# Fitting a minibinder to a PEP-utilising enzyme mobile domain

A surface rich in proline, alanine, threonine and isoleucine poses an awkward chemical problem. It offers few charges to pair with, and any partner that covers its nonpolar groups must also accommodate the hydroxyl and backbone groups between them. The site studied here was such a surface, on a PEP-utilising enzyme mobile domain-containing protein from the Parcubacteria group.

Target sequence: MGIGVTPFITKGRVVVVLDPHNTQAIANLKPGSVLITKTTDPTWAPIITAVGGKGALVTEIGGPLAHGAIVARDLGIACVQNVPGVTKRFKTGDLIEVDGKNGAVTLIKEAEQTPN

Starting minibinder, 87 residues: GRIASESEFIKRWAKELLKRFKKLGRPYDPKNKEDRKDVLRIWNRVISEYRKQGIEVKGSDYSDKTILKMAGIALIVLPKNYPWLNQ

The predicted pose of the binder on its target:
């Protein structure tokens, strides 16, 4: 359980991005992706924007006033902050549900060999 | 008198950056001083255009260093996910 930030619930494919300058990691982002990272700062705004209006944001560290939470509200996307260990619980390609209202992040289907 | 969201502003700014470097015929080079000046000039120009319309922009207080870091990331990730920015 984490801190629910926005009143939206969405399902999407996880993209784990630990370093905003890792071009290989950010290349996996698509509109509708669930971005999972440790923390955010203003340089993350373009990356969060890239998930689009049907995406989501989940962080290990952050509160309801963190910069990533502010951008998620601007986009109108599901956002859960402060989920310990979330970057290790899920991997790129997992299908998960992000419940921004209740602060819940749930695995739907584990990633297979070939990401969609 | 409205407020532009940060994500909306970043998309508008990224579009103008893409137009500039397309005109130059080469990608943004963060090691090139004139390219860095272009990034900052375009940031301030887009803010001015919003202000002429009575629209405030969140994030106008970011340092030049932060803006330059954002540009490098934005030009990689946003055109892929918002292809119309290249038009």
């Amino acid at each position: 359980m984490g801190i629910g930030v926005t009143p939206f619930i969405t399902k999407g494919r996880v993209v784990v991005v630990l370093d905003p300058h890792n071009t290989q990691a950010i290349a996996n982002l698509k509109p509708g992706s669930v971005l999972i990272t440790k923390t955010t700062d203003p340089t993350w705004a373009p990356i969060i924007t890239a998930v689009g209006g049907k995406g989501a944001l989940v962080t290990e560290i952050g509160g309801p006033l963190a910069h990533g939470a502010i951008v998620a509200r601007d986009l109108g996307i599901a956002c859960v902050q402060n989920v310990p260990g979330v970057t290790k619980r899920f991997k790129t390609g997992d299908l998960i549900e992000v419940d921004g209202k209740n602060g819940a992040v749930t695995l739907i289907k584990e990633a297979e060999q070939t990401p969609n | 008198g409205r407020i532009a969201s940060e994500s909306e502003f970043i998309k508008r700014w990224a579009k103008e950056l893409l137009k500039r470097f397309k005109k130059l015929g080469r990608p943004y080079d963060p090691k090139n001083k004139e390219d860095r000046k272009d990034v900052l000039r375009i940031w301030n120009r887009v803010i001015s255009e919003y202000r002429k319309q009575g629209i405030e922009v969140k994030g106008s207080d970011y340092s030049d260093k932060t803006i330059l870091k954002m540009a490098g990331i934005a030009l990689i990730v946003l055109p892929k996910n918002y292809p119309w920015l290249n038009q």

In the starting model, binder helix 3 lay across target P20, I26 and the helical stretch from T43 to A50. Binder helix 1 and the preceding loop reached target A45, P46, T49, H67, D74 and L75. All structures and binding effects were predicted by computation, and none was measured. A script chose the substitutions, and each trial was compared with the incumbent, the best design up to that point.

## S5G and N44K

The first trial combined S5G and N44K and was predicted to improve binding. Binder S5, in the loop before helix 1, had rested against target D74, which glycine only grazed. Neighbouring binder E6 gained packing against target H67, while position 44 in binder helix 2 had no persistent target contact before or after. Glycine's flexibility may have helped helix 1 settle, but its effect could not be separated from that of the added charge. Both substitutions were carried forward.

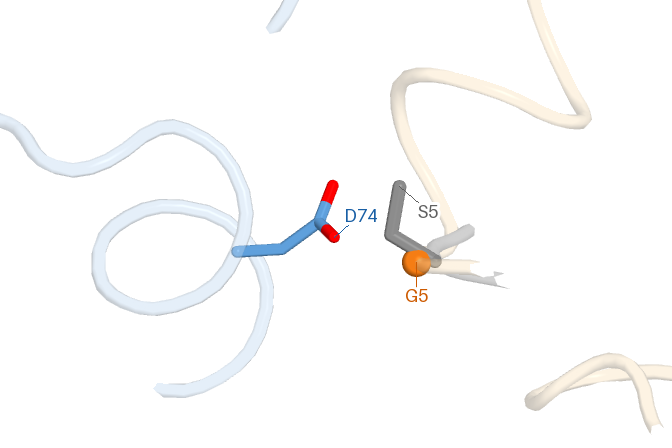
S5G is shown beside target D74, with the old side chain in gray, the new residue in orange and target residues in blue. Dashes in these pictures mark polar contacts in a single prediction; the text counts only contacts that most of the models share.

## I76F

I76F left predicted binding essentially unchanged. Isoleucine at this helix 3 position contacted target I26, and the larger phenylalanine also reached target T23. Elsewhere, binder E6 lost its packing against target H67. The ring's wider reach brought no net benefit, and the incumbent was retained.

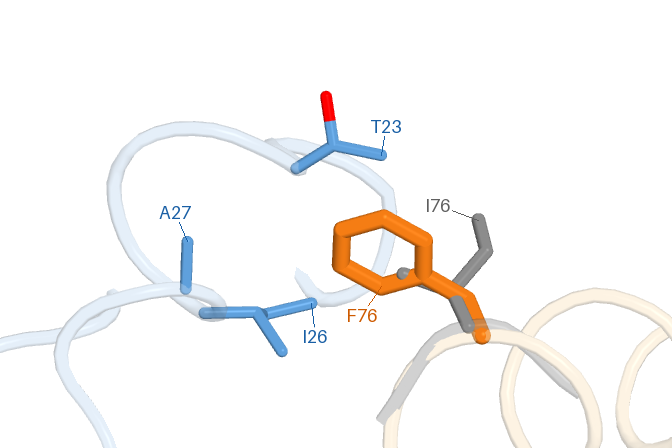
I76F is shown with target T23, I26 and A27.

## T66W and N81W

The predicted effect of T66W with N81W, both in helix 3, was strongly negative. Binder T66 had only skimmed target P42 and T43, whereas N81 had fitted against target K30, P31 and A50 and hydrogen-bonded to the A50 backbone. The variant could not be placed reliably on the target. Replacing a compact amide with a bulky indole may have disrupted that fit, although either tryptophan could have been responsible. Neither was kept.

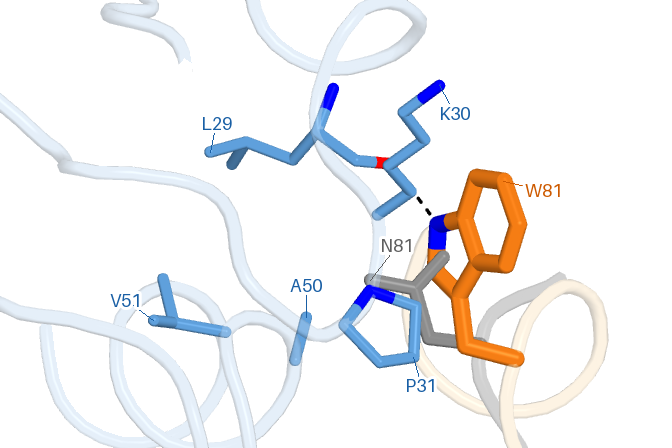
N81W is shown among target L29, K30, P31, A50 and V51.

## S7N and K80I

Together, S7N and K80I were predicted to impair binding severely. In helix 1, asparagine preserved serine's contacts with target T49 and L75 and its hydrogen bonding to target D74. In helix 3, isoleucine lost lysine's hydrogen bond to the target A27 backbone and merely brushed target L29. Binder M70 gained packing against target T43, while binder E6 lost packing against target H67. These modest changes did not clearly explain so large a penalty. The pair was discarded.

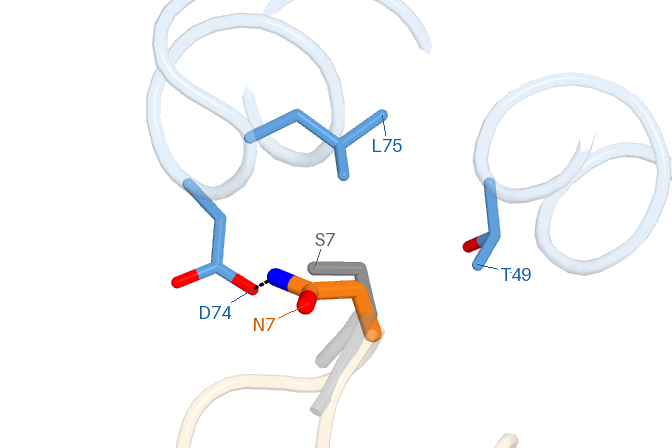
S7N appears with target T49, D74 and L75.

## S63P, K65E, I76F and W84E

Combining S63P, K65E, I76F and W84E had a positive predicted effect. Binder F76 now covered target T23 and A27 as well as I26, and binder K80 and N81 gained hydrogen bonds to the target L29 backbone. Loop positions 63 and 84 and helix 3 position 65 made no sustained target contact in either design.

Because I76F alone had been neutral, the gain appeared to require at least one of its companions. Proline might have stiffened the loop leading into helix 3, or the glutamates might have altered the charge balance favorably. All four substitutions entered the incumbent.

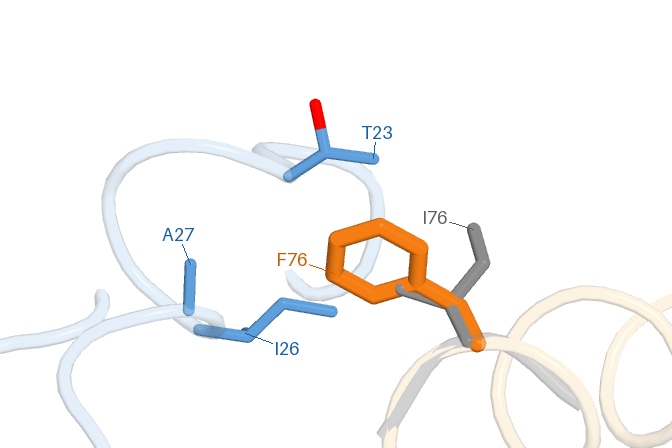
I76F is drawn alongside target T23, I26 and A27.

## V77I

V77I was predicted to improve binding and was carried forward. Valine in helix 3 had contacted target I26, P46 and A50, and isoleucine kept only I26 and A50. Binder I73 also lost contact with target H21, and binder K80 lost its hydrogen bonds to the target A27 and L29 backbone, suggesting that those bonds were dispensable here. Isoleucine's extra carbon may have filled the nonpolar space more snugly, but the contacts alone did not account for the gain.

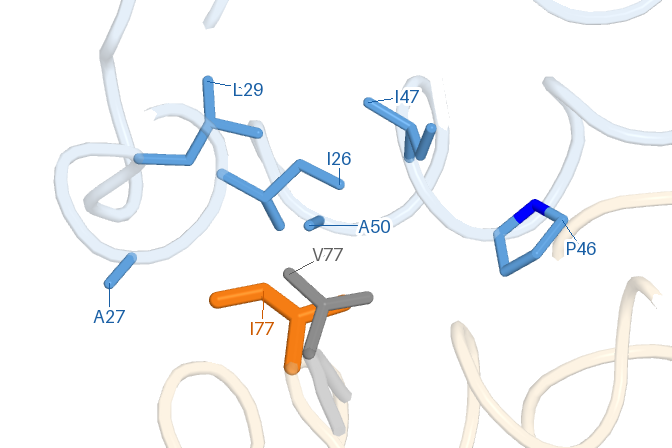
V77I is shown among target I26, A27, L29, P46, I47 and A50.

## I10K and L78F

For I10K with L78F, the predicted effect was sharply negative, and the incumbent stood. Binder I10 in helix 1 had lain against target P46, whereas lysine scarcely reached target A45. In helix 3, phenylalanine kept leucine's contacts with target P46 and T49 but lost A50. Binder N81 picked up packing against target A50, and binder E6 lost it against target A45. A charge beside a nonpolar patch and a rigid ring in place of leucine were both plausible liabilities.

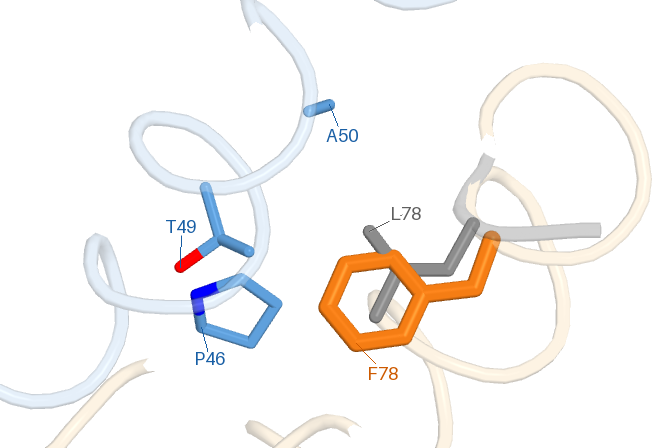
L78F appears beside target P46, T49 and A50.

## S7Y, I10L, L78R and Y82Q

The set S7Y, I10L, L78R and Y82Q was predicted to impair binding greatly and was rejected. The original residues had surrounded one target helix: binder S7 met target T49 and nearby L75, I10 met target P46, L78 covered target P46, T49 and A50, and Y82 hydrogen-bonded to the target T49 backbone. No dependable bound arrangement emerged for the variant. Burying arginine against this uncharged surface was probably costly, although the trial isolated no single cause.

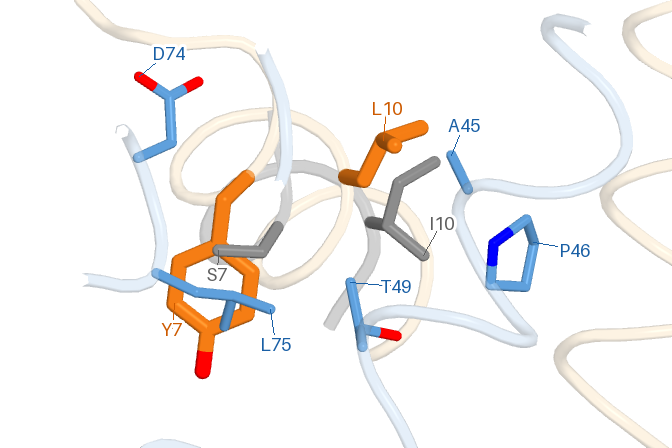
S7Y and I10L are shown with target A45, P46, T49, D74 and L75.

## L78S and Y82F

A large negative effect was predicted for L78S with Y82F. Serine kept none of leucine's steady contacts with target P46, T49 and A50. In the loop after helix 3, phenylalanine lay against target T49 and A50 but lacked tyrosine's hydroxyl, and the hydrogen bond to the T49 backbone disappeared. Binder N81 also lost contact with target P31. New packing elsewhere, against target H21, A45 and H67, evidently did not compensate. The lost nonpolar cover, the lost hydrogen bond or both could have mattered, and neither substitution was retained.

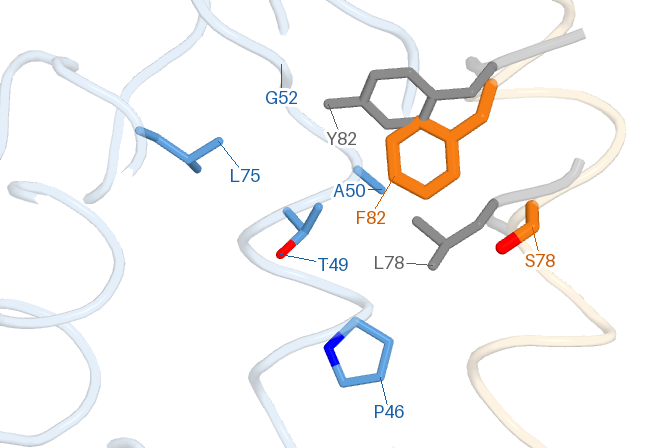
Y82F and L78S are drawn with target P46, T49, A50, G52 and L75.

## I73E

On its own, I73E was predicted to impair binding severely. This helix 3 isoleucine had nestled against target P20, P46 and I47, and the variant had no reliably modelled position on the target. None of those nonpolar side chains could replace the water that a carboxylate sheds on burial, which probably explained the result. Isoleucine was kept.

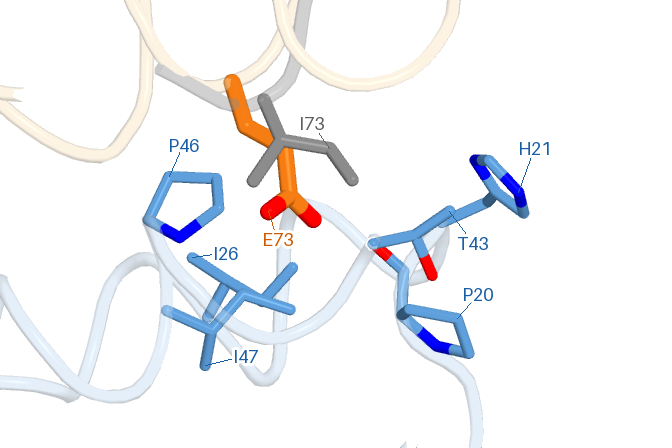
I73E, laid onto the earlier design's pose, is shown with target P20, H21, I26, T43, P46 and I47.

## I73Y and K80R

I73Y with K80R had a negative predicted effect and was not adopted. Tyrosine maintained the contacts with target P20, P46 and I47 and added T43. Arginine lightly touched target A27, where the incumbent's lysine had no lasting contact. Broader contact thus did not ensure a better design. Tyrosine may have been too bulky or polar for this patch, although a cost from arginine could not be excluded.

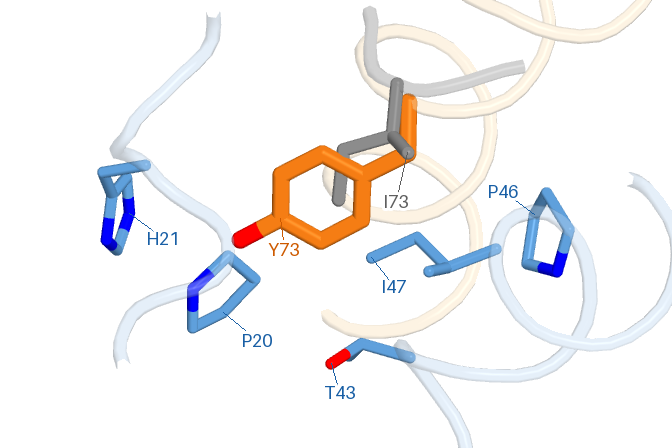
I73Y is shown among target P20, H21, T43, P46 and I47.

## G5K

The predicted effect of G5K was neutral, so glycine stayed. Lysine lay against target D74, which glycine had only grazed. Despite the opposite charges, no benefit appeared, perhaps because water screened the attraction at this loop position.

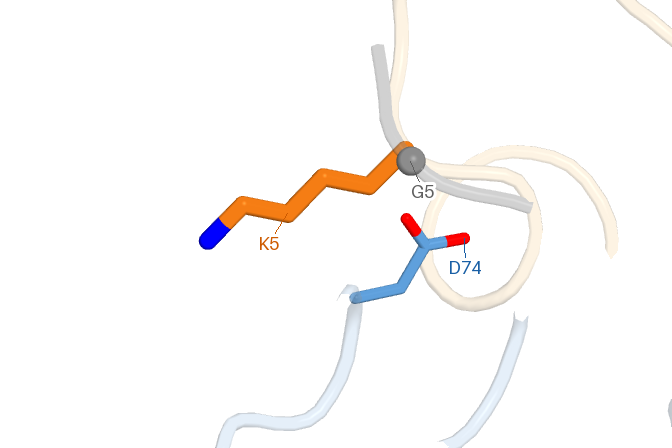
G5K appears next to target D74.

## E6N, M70Y, F76Y and L78T

E6N, M70Y, F76Y and L78T were jointly predicted to impair binding greatly, and all were dropped. Binder E6 had hydrogen-bonded to target H67. Along helix 3, M70 had covered target P42, T43 and P46, F76 target T23, I26 and A27, and L78 target P46, T49 and A50. The new complex was too uncertain for contacts to be assigned. Adding hydroxyl groups along the binder's nonpolar face may have made it harder to bury.

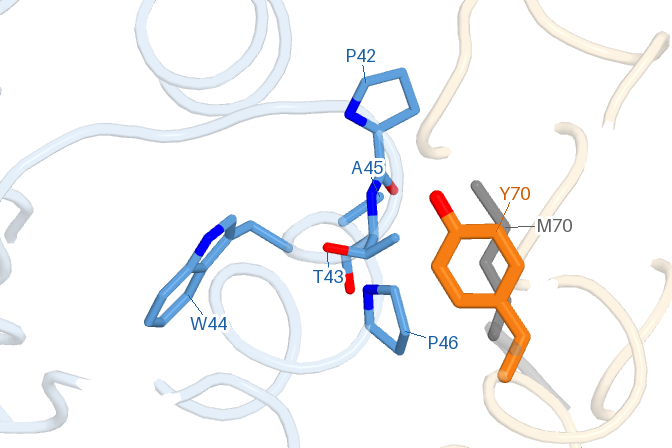
M70Y is shown with target P42, T43, W44, A45 and P46.

## M70Y and I73T

Pairing M70Y with I73T gave a strongly negative predicted effect, leaving the incumbent in place. Binder M70 and I73, about a helical turn apart, had both contacted target P46, with methionine extending to target P42 and T43 and isoleucine to target P20 and I47. Again, no trustworthy placement was obtained. A rigid ring replacing flexible methionine, or a smaller polar residue replacing isoleucine, could each have spoiled this fit.

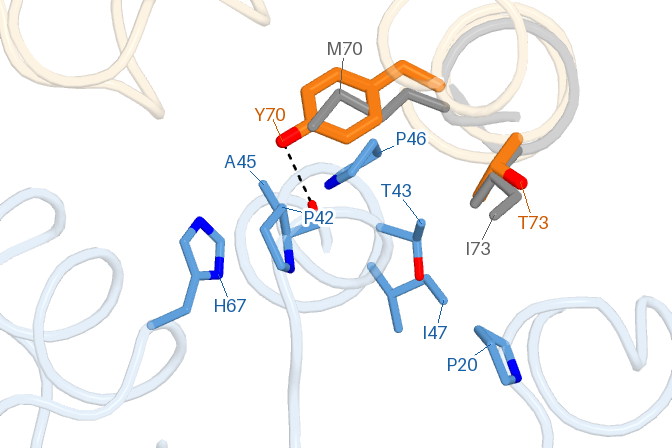
M70Y and I73T are drawn with target P20, P42, T43, A45, P46, I47 and H67.

## K11L and S60V

K11L and S60V were predicted to improve binding, and both joined the incumbent. Leucine in helix 1 contacted target T49, as lysine had, while loop position 60 remained without stable target contact. Binder I10 gained packing against target A45, although binder M70 lost target P42 and binder I73 lost target P20. Leucine may have suited the threonine methyl group better, but an indirect contribution from valine remained possible.

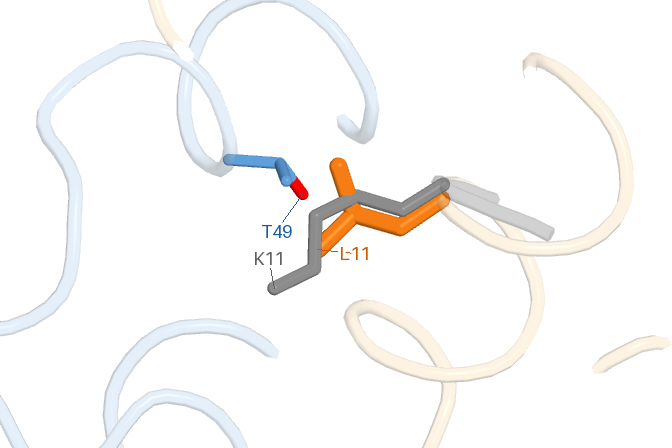
K11L is shown beside target T49.

## E6K

E6K made no appreciable difference to predicted binding and was not kept. Lysine in helix 1 gave up glutamate's contacts with target A45 and H67, including the H67 hydrogen bond, and rested on target V71 instead. Binder Y62 also lost its hydrogen bond to target H67. The backbone of binder residue 6 still bonded to target D74, now joined by that of binder E8, which may explain why the charge reversal was tolerated.

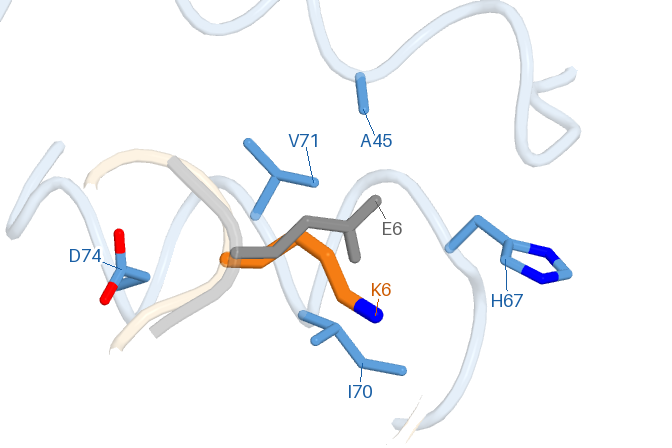
E6K is shown among target A45, H67, I70, V71 and D74.

## The accumulated substitutions

The best design was the incumbent established by K11L and S60V. It carried S5G, K11L, N44K, S60V, S63P, K65E, I76F, V77I and W84E. Its interface was modelled with confidence, and its predicted binding was far better than that of the starting design.

Final sequence: GRIAGESEFILRWAKELLKRFKKLGRPYDPKNKEDRKDVLRIWKRVISEYRKQGIEVKGVDYPDETILKMAGIALFILPKNYPELNQ

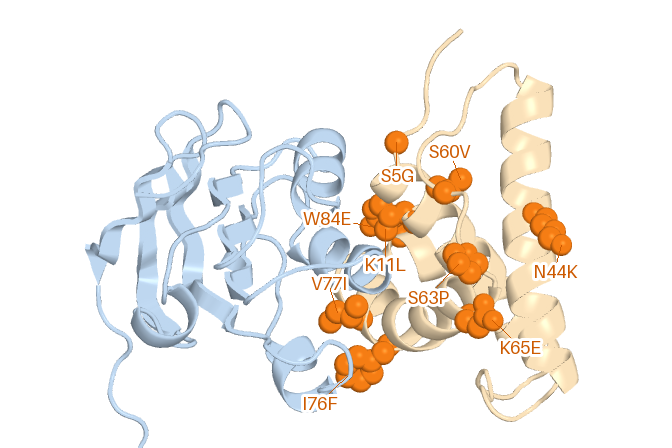
The whole final complex is shown with the target in pale blue, the binder in pale orange and side chains that differ from the start as orange spheres.

The predictions favored a nonpolar helix 3 face over target I26, P46, I47 and A50, built from binder M70, I73, A74, F76, I77 and L78. Single substitutions gave the clearest evidence, favoring isoleucine over glutamate at position 73 and over valine at 77, while 76 accepted isoleucine or phenylalanine. Every variant that replaced L78 fared much worse, though always with other substitutions present. From helix 1, aliphatic I10 and L11 extended the cover over target A45, P46 and T49.

Around this core, the favored design kept polar partners: binder S7 for target D74, N81 for the target L29 and A50 backbone, and Y82 for the target T49 backbone. Their individual contributions were not isolated. Binder E6 and Y62 bonded to target H67, but those bonds appeared dispensable, and positions 5 and 6 each tolerated lysine. Overall, the predictions favored keeping charge at the rim, and argued against charged or hydroxyl-bearing replacements in the core and against adding bulk simply to touch more of the target.